Mutating a nanobody against a Rathayibacter NUDIX hydrolase

The target is a NUDIX hydrolase from an unclassified Rathayibacter: MRKGSDALGAKPLLQLCCAAKCIDLDGNILLIKRSKEPRKGAWSLPGGRIEPGETASDAAARELLEETGIVASRLKFHGISEYFDPRFHLVVLVYEVLSWSGVASQGDDALLTDWVKPDALCRLDHTEDLLRDALH

The starting nanobody, numbered sequentially along its chain, is: EVKLVESGGGLVQPGGSLRLSCAASGSVSSIFAMGWYRQTPGKQRDLVADILDGGSTNYGDSVKGRFTISRDNTKNTVYLQMNSLKPEDTAVYYCYGLDRHFDEYWGQGTQVTVSS

A model of the two together, with the target as the first chain:
């Protein structure tokens, strides 16, 4: 928690974000591993900031493509997950990707993407609130 | 990858002015927030000012009214105009950037010394 002039006088940065949930036929979830701070090494859904002029579903498709190489064909709104810490307040619009093409993992860094069994999440550093909200 | 390079630090007398610059290079189209933190020895980094791609600004309480942050999106450069400088403003000033994935980027820092 921020204390004194900076903690109590500064509000967290509020941003609208998106996330893309791909689940394969075996029930595995496509995740990415954060390569930079904050939360370097944590697994999360593909996603990021919704850019000005962009719909949330277009942002989810764009982020999925940029981070994993997967091209979404159909998306459906799933729900909202919120993230808070002293620096950020993120409102994440989660989209289920109903159909897609391409193969995840670009071959240049296997630590960046993986198809993860839901049962394995407890053994990984991951974005717990987002993934809980995305899977229910 | 994004690289941030600061310039404009130096020695100045109390009451004087300096202008810091920070140029972003690399995958800069993804950077939506840029700004400055400062750090004195033995203390944590404190927010000085930041500016978003839409123009919204935020200032630390101790610099509000004396410092002005601005951004040139065509050059991917942020500027910090520091007026009415005080000895308490002496610190290493770090450029800071935040991309659309909320990845953090930091410059190497530039020393500002305010001394009579």
């Amino acid at each position: 928690m921020r204390k004194g002039s900076d903690a109590l006088g500064a509000k967290p940065l509020l941003q609208l974000c998106c996330a893309a949930k791909c689940i394969d036929l075996d029930g595995n979830i496509l995740l990415i591993k954060r390569s930079k701070e904050p939360r370097k090494g944590a697994w999360s859904l593909p996603g990021g900031r919704i850019e000005p002029g962009e719909t949330a579903s277009d942002a989810a498709a764009r982020e999925l493509l940029e981070e994993t190489g997967i091209v979404a064909s159909r998306l459906k709104f799933h729900g909202i997950s919120e993230y808070f810490d002293p620096r950020f307040h993120l409102v994440v619009l989660v989209y289920e990707v109903l159909s897609w093409s391409g193969v995840a993992s670009q071959g240049d860094d296997a630590l960046l993407t993986d198809w993860v069994k839901p049962d394995a999440l407890c053994r990984l550093d991951h974005t717990e609130d987002l993934l809980r909200d995305a899977l229910h | 990858e994004v690289k941030l390079v600061e310039s404009g630090g130096g020695l100045v007398q109390p009451g004087g002015s300096l202008r810091l610059s920070c140029a972003a290079s690399g995958s800069v189209s993804s950077i939506f927030a840029m700004g400055w933190y400062r750090q004195t020895p033995g203390k944590q980094r404190d927010l000085v000012a930041d500016i978003l791609d839409g123009g919204s600004t935020n200032y630390g309480d101790s610099v509000k009214g004396r410092f002005t942050i601005s951004r040139d999106n065509t050059k991917n450069t942020v500027y910090l105009q520091m007026n009415s400088l005080k000895p308490e403003d002496t610190a290493v000033y770090y450029c800071y950037g935040l991309d659309r994935h909320f990845d953090e980027y930091w410059g190497q820092g530039t020393q500002v010394t305010v001394s009579s």

All structures and binding outcomes here are computed predictions, not measurements.

The first mutant is Asp53→Glu/Leu98→Phe/Glu104→His. Asp53 in CDR2 forms a salt bridge with target Arg49. In CDR3, Leu98 rests against target Phe88, while Glu104 pairs with target Arg87 and lies along Glu37 and Pro38. This mutant ranks far lower than the starting design, which stays the incumbent. No reliable binding pose emerges, and the three effects cannot be separated.

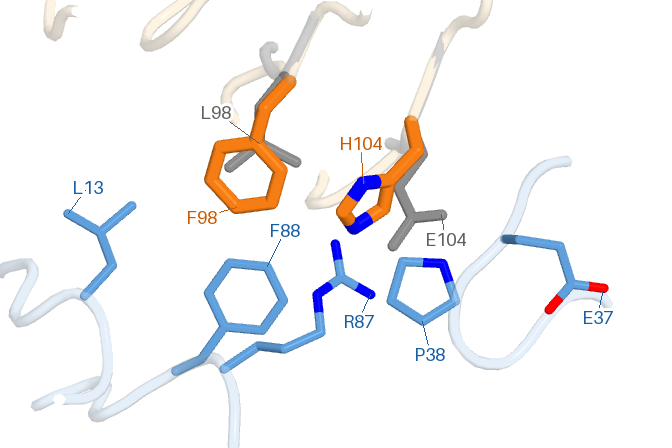
Glu104→His/Leu98→Phe is overlaid on the earlier pose, with old side chains gray, new ones orange, and target residues including Glu37, Arg87 and Phe88 blue. The close-ups each come from a single predicted structure, whose polar contacts are dashed; the discussion ignores those that don't recur across predictions.

Phe102→Gln changes a CDR3 ring nestled among target Gln15, Cys17, Arg49, Phe88 and Leu90. The result is a much poorer predicted binder, with no dependable placement. A flexible, polar amide probably cannot fill this partly hydrophobic pocket as the ring does.

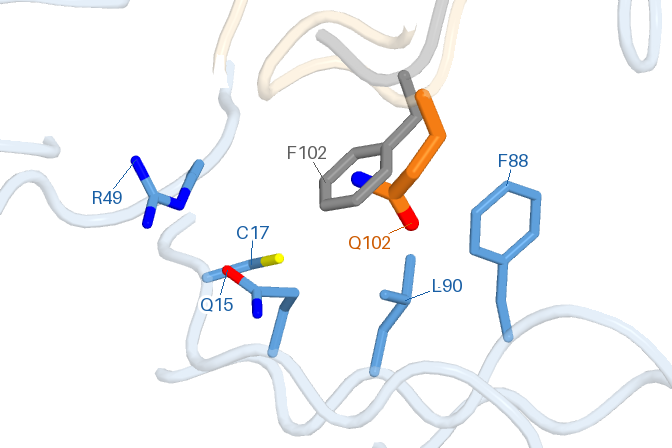
Phe102→Gln is overlaid among target Gln15, Cys17, Arg49, Phe88 and Leu90.

Arg100→Ser shortens a CDR3 residue that forms a salt bridge with target Glu66, sits near the like-charged Arg62, and shares a backbone hydrogen bond with Arg49. The mutation is predicted to be harmless but no real gain, so it is not kept. Serine retains the backbone bond and loses both charge interactions, which may have roughly cancelled each other.

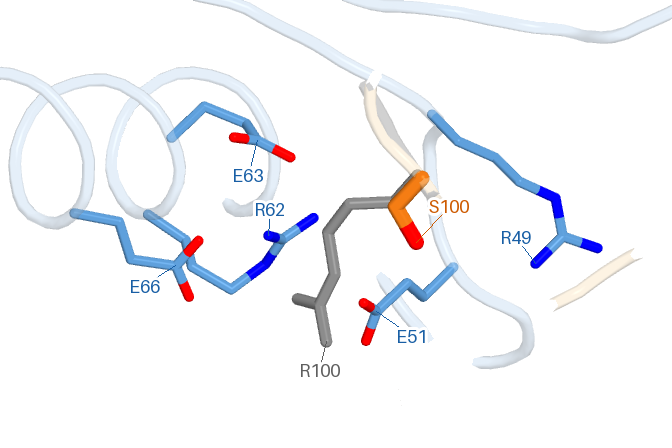
Arg100→Ser is shown with target Arg49, Arg62 and Glu66.

Arg100→Tyr/Phe102→Asp/Asp103→Tyr alters that same arginine, the pocket-filling ring, and an aspartate that pairs with target Arg34 and touches Lys36. It is expected to be a far weaker binder. The model cannot place it reliably; burying a charge at binder position 102 is a plausible cause, though not an isolated one.

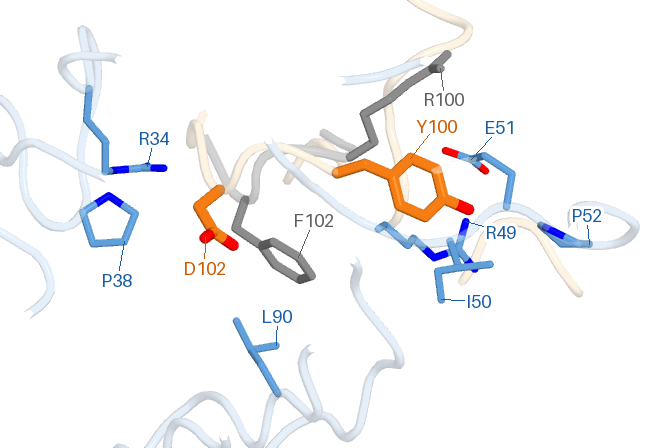
Phe102→Asp/Arg100→Tyr is superimposed near target Arg34, Arg49 and Leu90.

Tyr96→Glu replaces a CDR3 residue that hydrogen-bonds to target Arg87. This is predicted to be very harmful, leaving the pose uncertain. Glutamate could in principle pair with arginine, so the tyrosine's reach or aromatic bulk may be what counts.

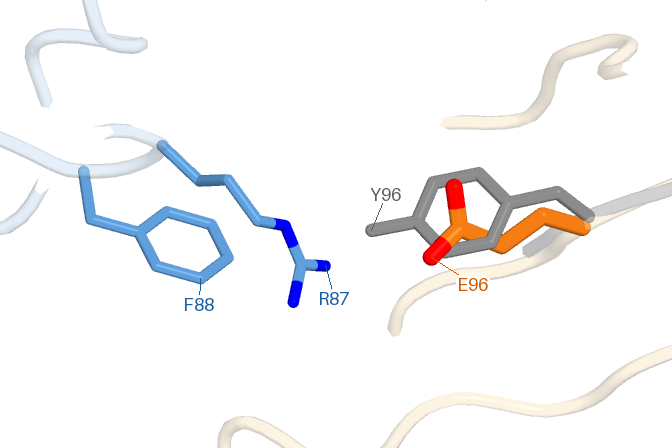
Tyr96→Glu is overlaid beside target Arg87 and Phe88.

Glu104→Trp swaps out the residue that bridges to target Arg87, contacts Pro38, and bonds backbone to backbone with Glu37. It ranks far below the incumbent, and no trustworthy contacts can be read. Losing the charge pair, or forcing a large ring against this target loop, could explain the drop.

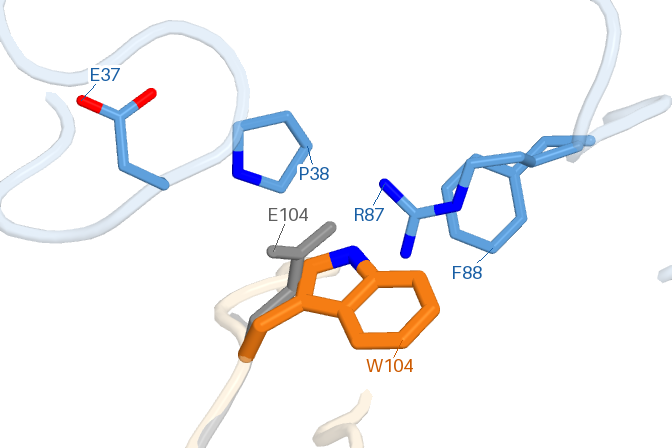
Glu104→Trp is superimposed near target Glu37, Pro38 and Arg87.

Leu98→Gly/Phe102→Ile/Tyr105→Phe changes the leucine on target Phe88, the pocket ring, and a tyrosine lying against target Lys36. A much poorer predicted binder results. Its pose is unresolved, perhaps because less nonpolar surface meets the target and glycine loosens CDR3.

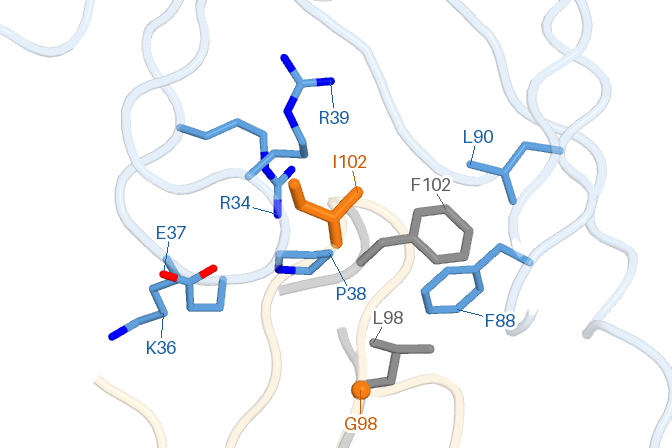
Phe102→Ile/Leu98→Gly is overlaid near target Arg34, Phe88 and Leu90.

Leu98→Thr alters only the leucine resting on target Phe88. This mutant is expected to be a far weaker binder and has no convincing pose. Threonine is shorter, more polar and branched nearer the backbone, so it probably covers the target's ring poorly.

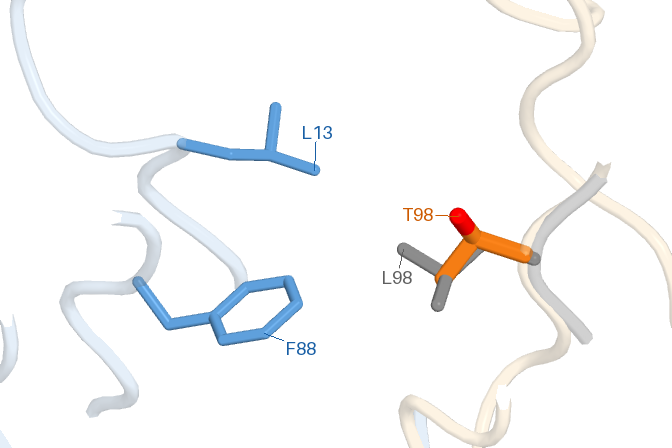
Leu98→Thr is superimposed beside target Leu13 and Phe88.

Asp53→Leu/Asp103→Val/Tyr105→Val puts aliphatic groups where the binder has salt bridges to target Arg49 and Arg34 and contacts with Lys36. Together they are predicted to be very harmful. Without a reliable pose the cause is unclear, although removing two acids from a site rich in positive charge may contribute.

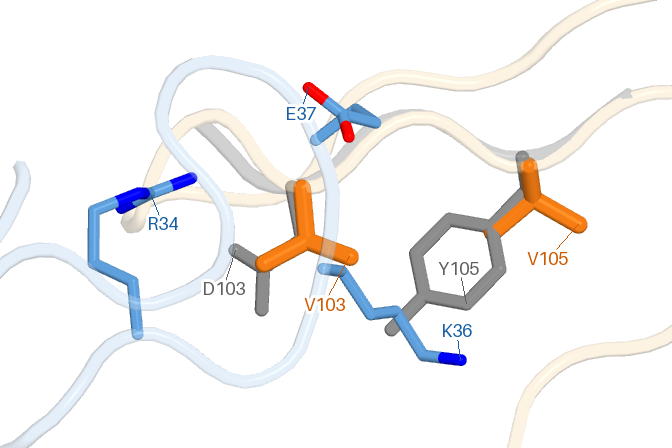
Asp103→Val/Tyr105→Val is overlaid near target Arg34, Lys36 and Glu37.

Phe32→Tyr/Asp103→Glu/Glu104→Ala involves a CDR1 ring touching target Leu13, Gln15 and Arg49, plus the acids paired with target Arg34 and Arg87. The combination ranks far lower than the starting design and cannot be placed with confidence. The added hydroxyl, the longer acid and the deleted charge are all possible causes.

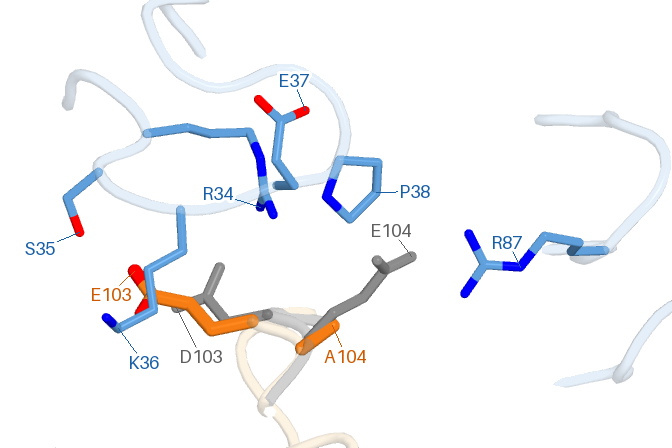
Asp103→Glu/Glu104→Ala is superimposed near target Arg34, Lys36 and Arg87.

Asp103→Ser replaces the acid that pairs with target Arg34 and leans on Lys36. The mutant is a better predicted binder and becomes the incumbent. Serine keeps the Lys36 contact but gives up the salt bridge. Nearby, binder His101 trades a hydrogen bond with target Glu67 for one with Asp109, and binder Asp99 comes close to that same like-charged Asp109. These contacts do not clearly explain the gain; a small neutral residue may let CDR3 settle more comfortably.

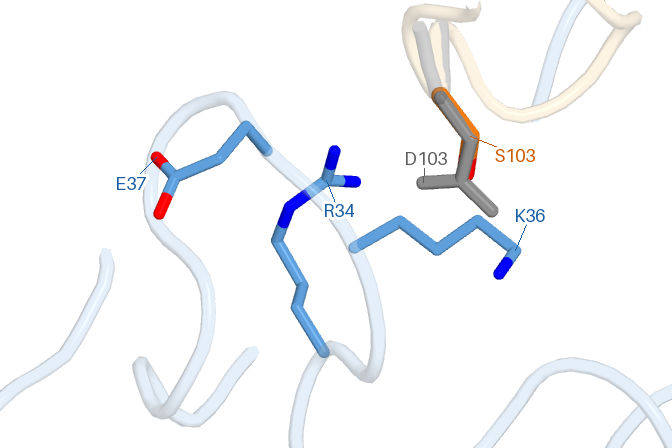
Asp103→Ser is shown with target Arg34, Lys36 and Glu37.

With Ser103 carried forward, Phe32→Tyr/Leu52→Tyr/Glu104→Ala changes two residues touching target Leu13, along with the partner of target Arg87. It is expected to be a much weaker binder than the incumbent. No credible pose is found, and either crowding near Leu13 or the missing salt bridge might be responsible.

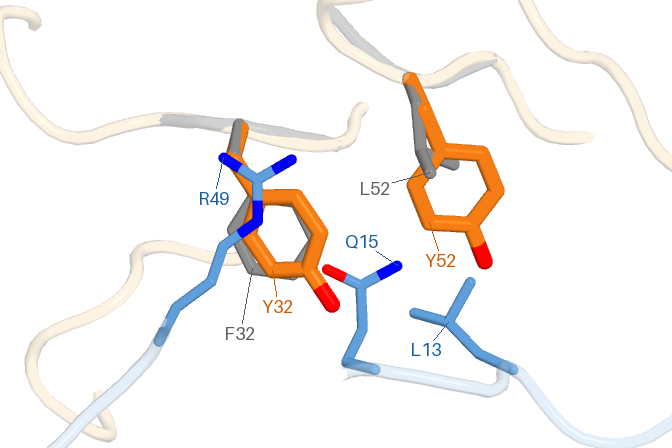
Phe32→Tyr/Leu52→Tyr is overlaid near target Leu13, Gln15 and Arg49.

Ala33→Ile/Asn58→Asp/Arg100→Ser spans all three CDRs. In the incumbent, Ala33 has no consistent target contact and Asn58 hydrogen-bonds to the backbone of target Lys11. Arg100 bonds to the backbone of target Arg49 and pairs with Glu51 and Glu66, close to Arg62. The mutant ranks higher, and all three mutations are kept.

The pose shifts, with binder Ile33 and Phe32 both now meeting target Phe88. Ser100 keeps the backbone bond to target Arg49 and adds hydrogen bonding and packing there, while Asp58 makes no lasting contact. Binder Phe32, Tyr37 and Leu47 lose their contacts with target Leu13, Arg87 and Ala10, respectively. Fuller burial of target Phe88 is a plausible reason for the gain, since Arg100→Ser alone is neutral in the starting design, but no single mutation can take the credit.

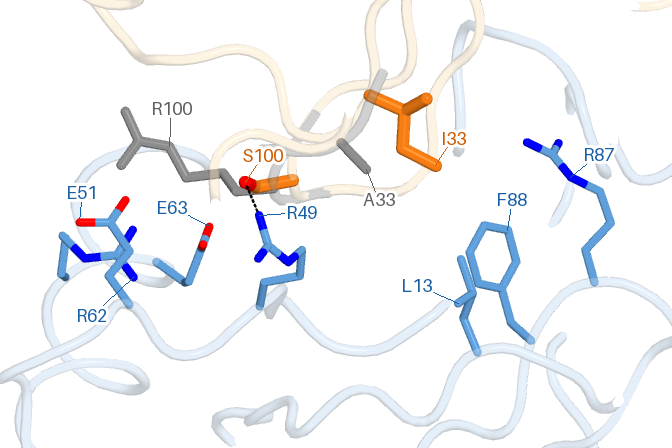
Arg100→Ser/Ala33→Ile is shown with target Arg49, Glu51, Arg62 and Phe88.

Asp53→Pro removes the CDR2 acid paired with target Arg49. The mutation is predicted to be very harmful, and the pose becomes uncertain. The lost charge pair, proline's constraint on the backbone, or both could be at fault.

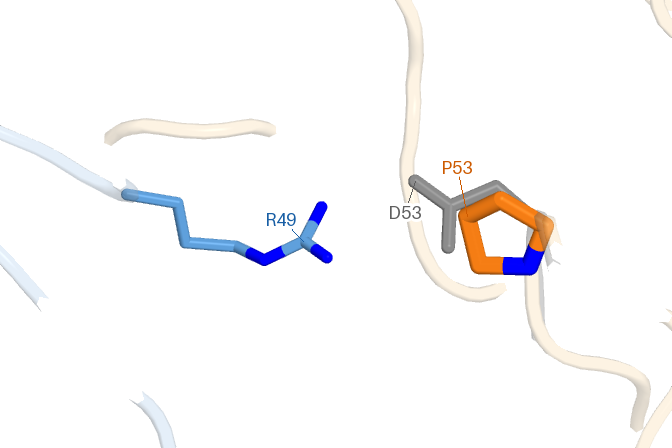
Asp53→Pro is superimposed beside target Arg49.

Phe32→Tyr adds a hydroxyl to the ring now sitting against target Gln15, Arg49 and Phe88. This gives a far poorer predicted binder with no dependable pose. The site may lack either room or a hydrogen-bonding partner for the hydroxyl, which would also fit both earlier mutants containing Tyr32.

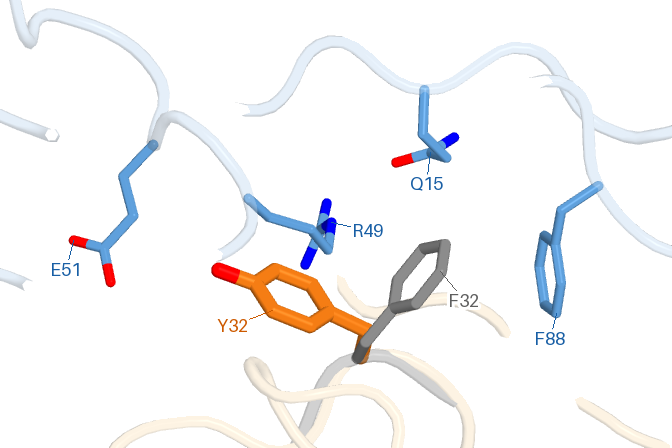
Phe32→Tyr is overlaid among target Gln15, Arg49 and Phe88.

The best design carries Ala33→Ile/Asn58→Asp/Arg100→Ser/Asp103→Ser. It ranks far higher than the start, though its predicted interface is only moderately confident. Its sequence is: EVKLVESGGGLVQPGGSLRLSCAASGSVSSIFIMGWYRQTPGKQRDLVADILDGGSTDYGDSVKGRFTISRDNTKNTVYLQMNSLKPEDTAVYYCYGLDSHFSEYWGQGTQVTVSS

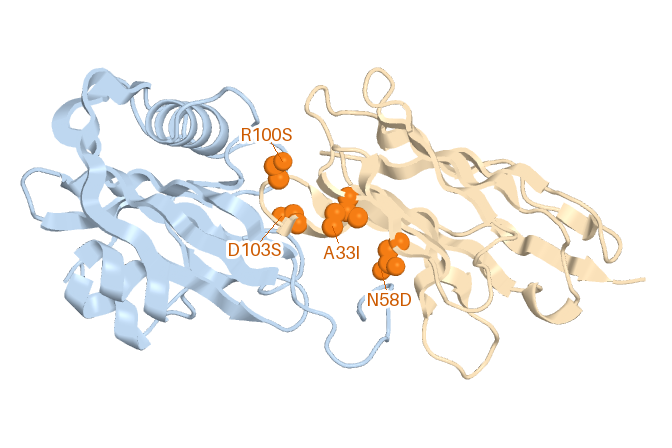
The whole final complex shows the target in pale blue and the binder in pale orange, with side chains that differ from the start as orange spheres.

Overall, the predictions favor nonpolar packing around target Phe88 and its neighboring strands. On the binder, that means phenylalanine at 32 and 102, leucine at 98, and possibly isoleucine at 33. Around this core, they favor Tyr96 and Glu104 facing target Arg87, and Asp53 facing target Arg49. Binder His101 hydrogen-bonds to target Arg34 and Glu63, but its importance is untested.

Not every salt bridge appears necessary: serine is preferred to aspartate at binder position 103, and it suffices at 100, where the backbone bond survives. The predictions argue against adding polar groups at binder positions 32, 98 or 102, and against glutamate at 96, tryptophan at 104 or proline at 53.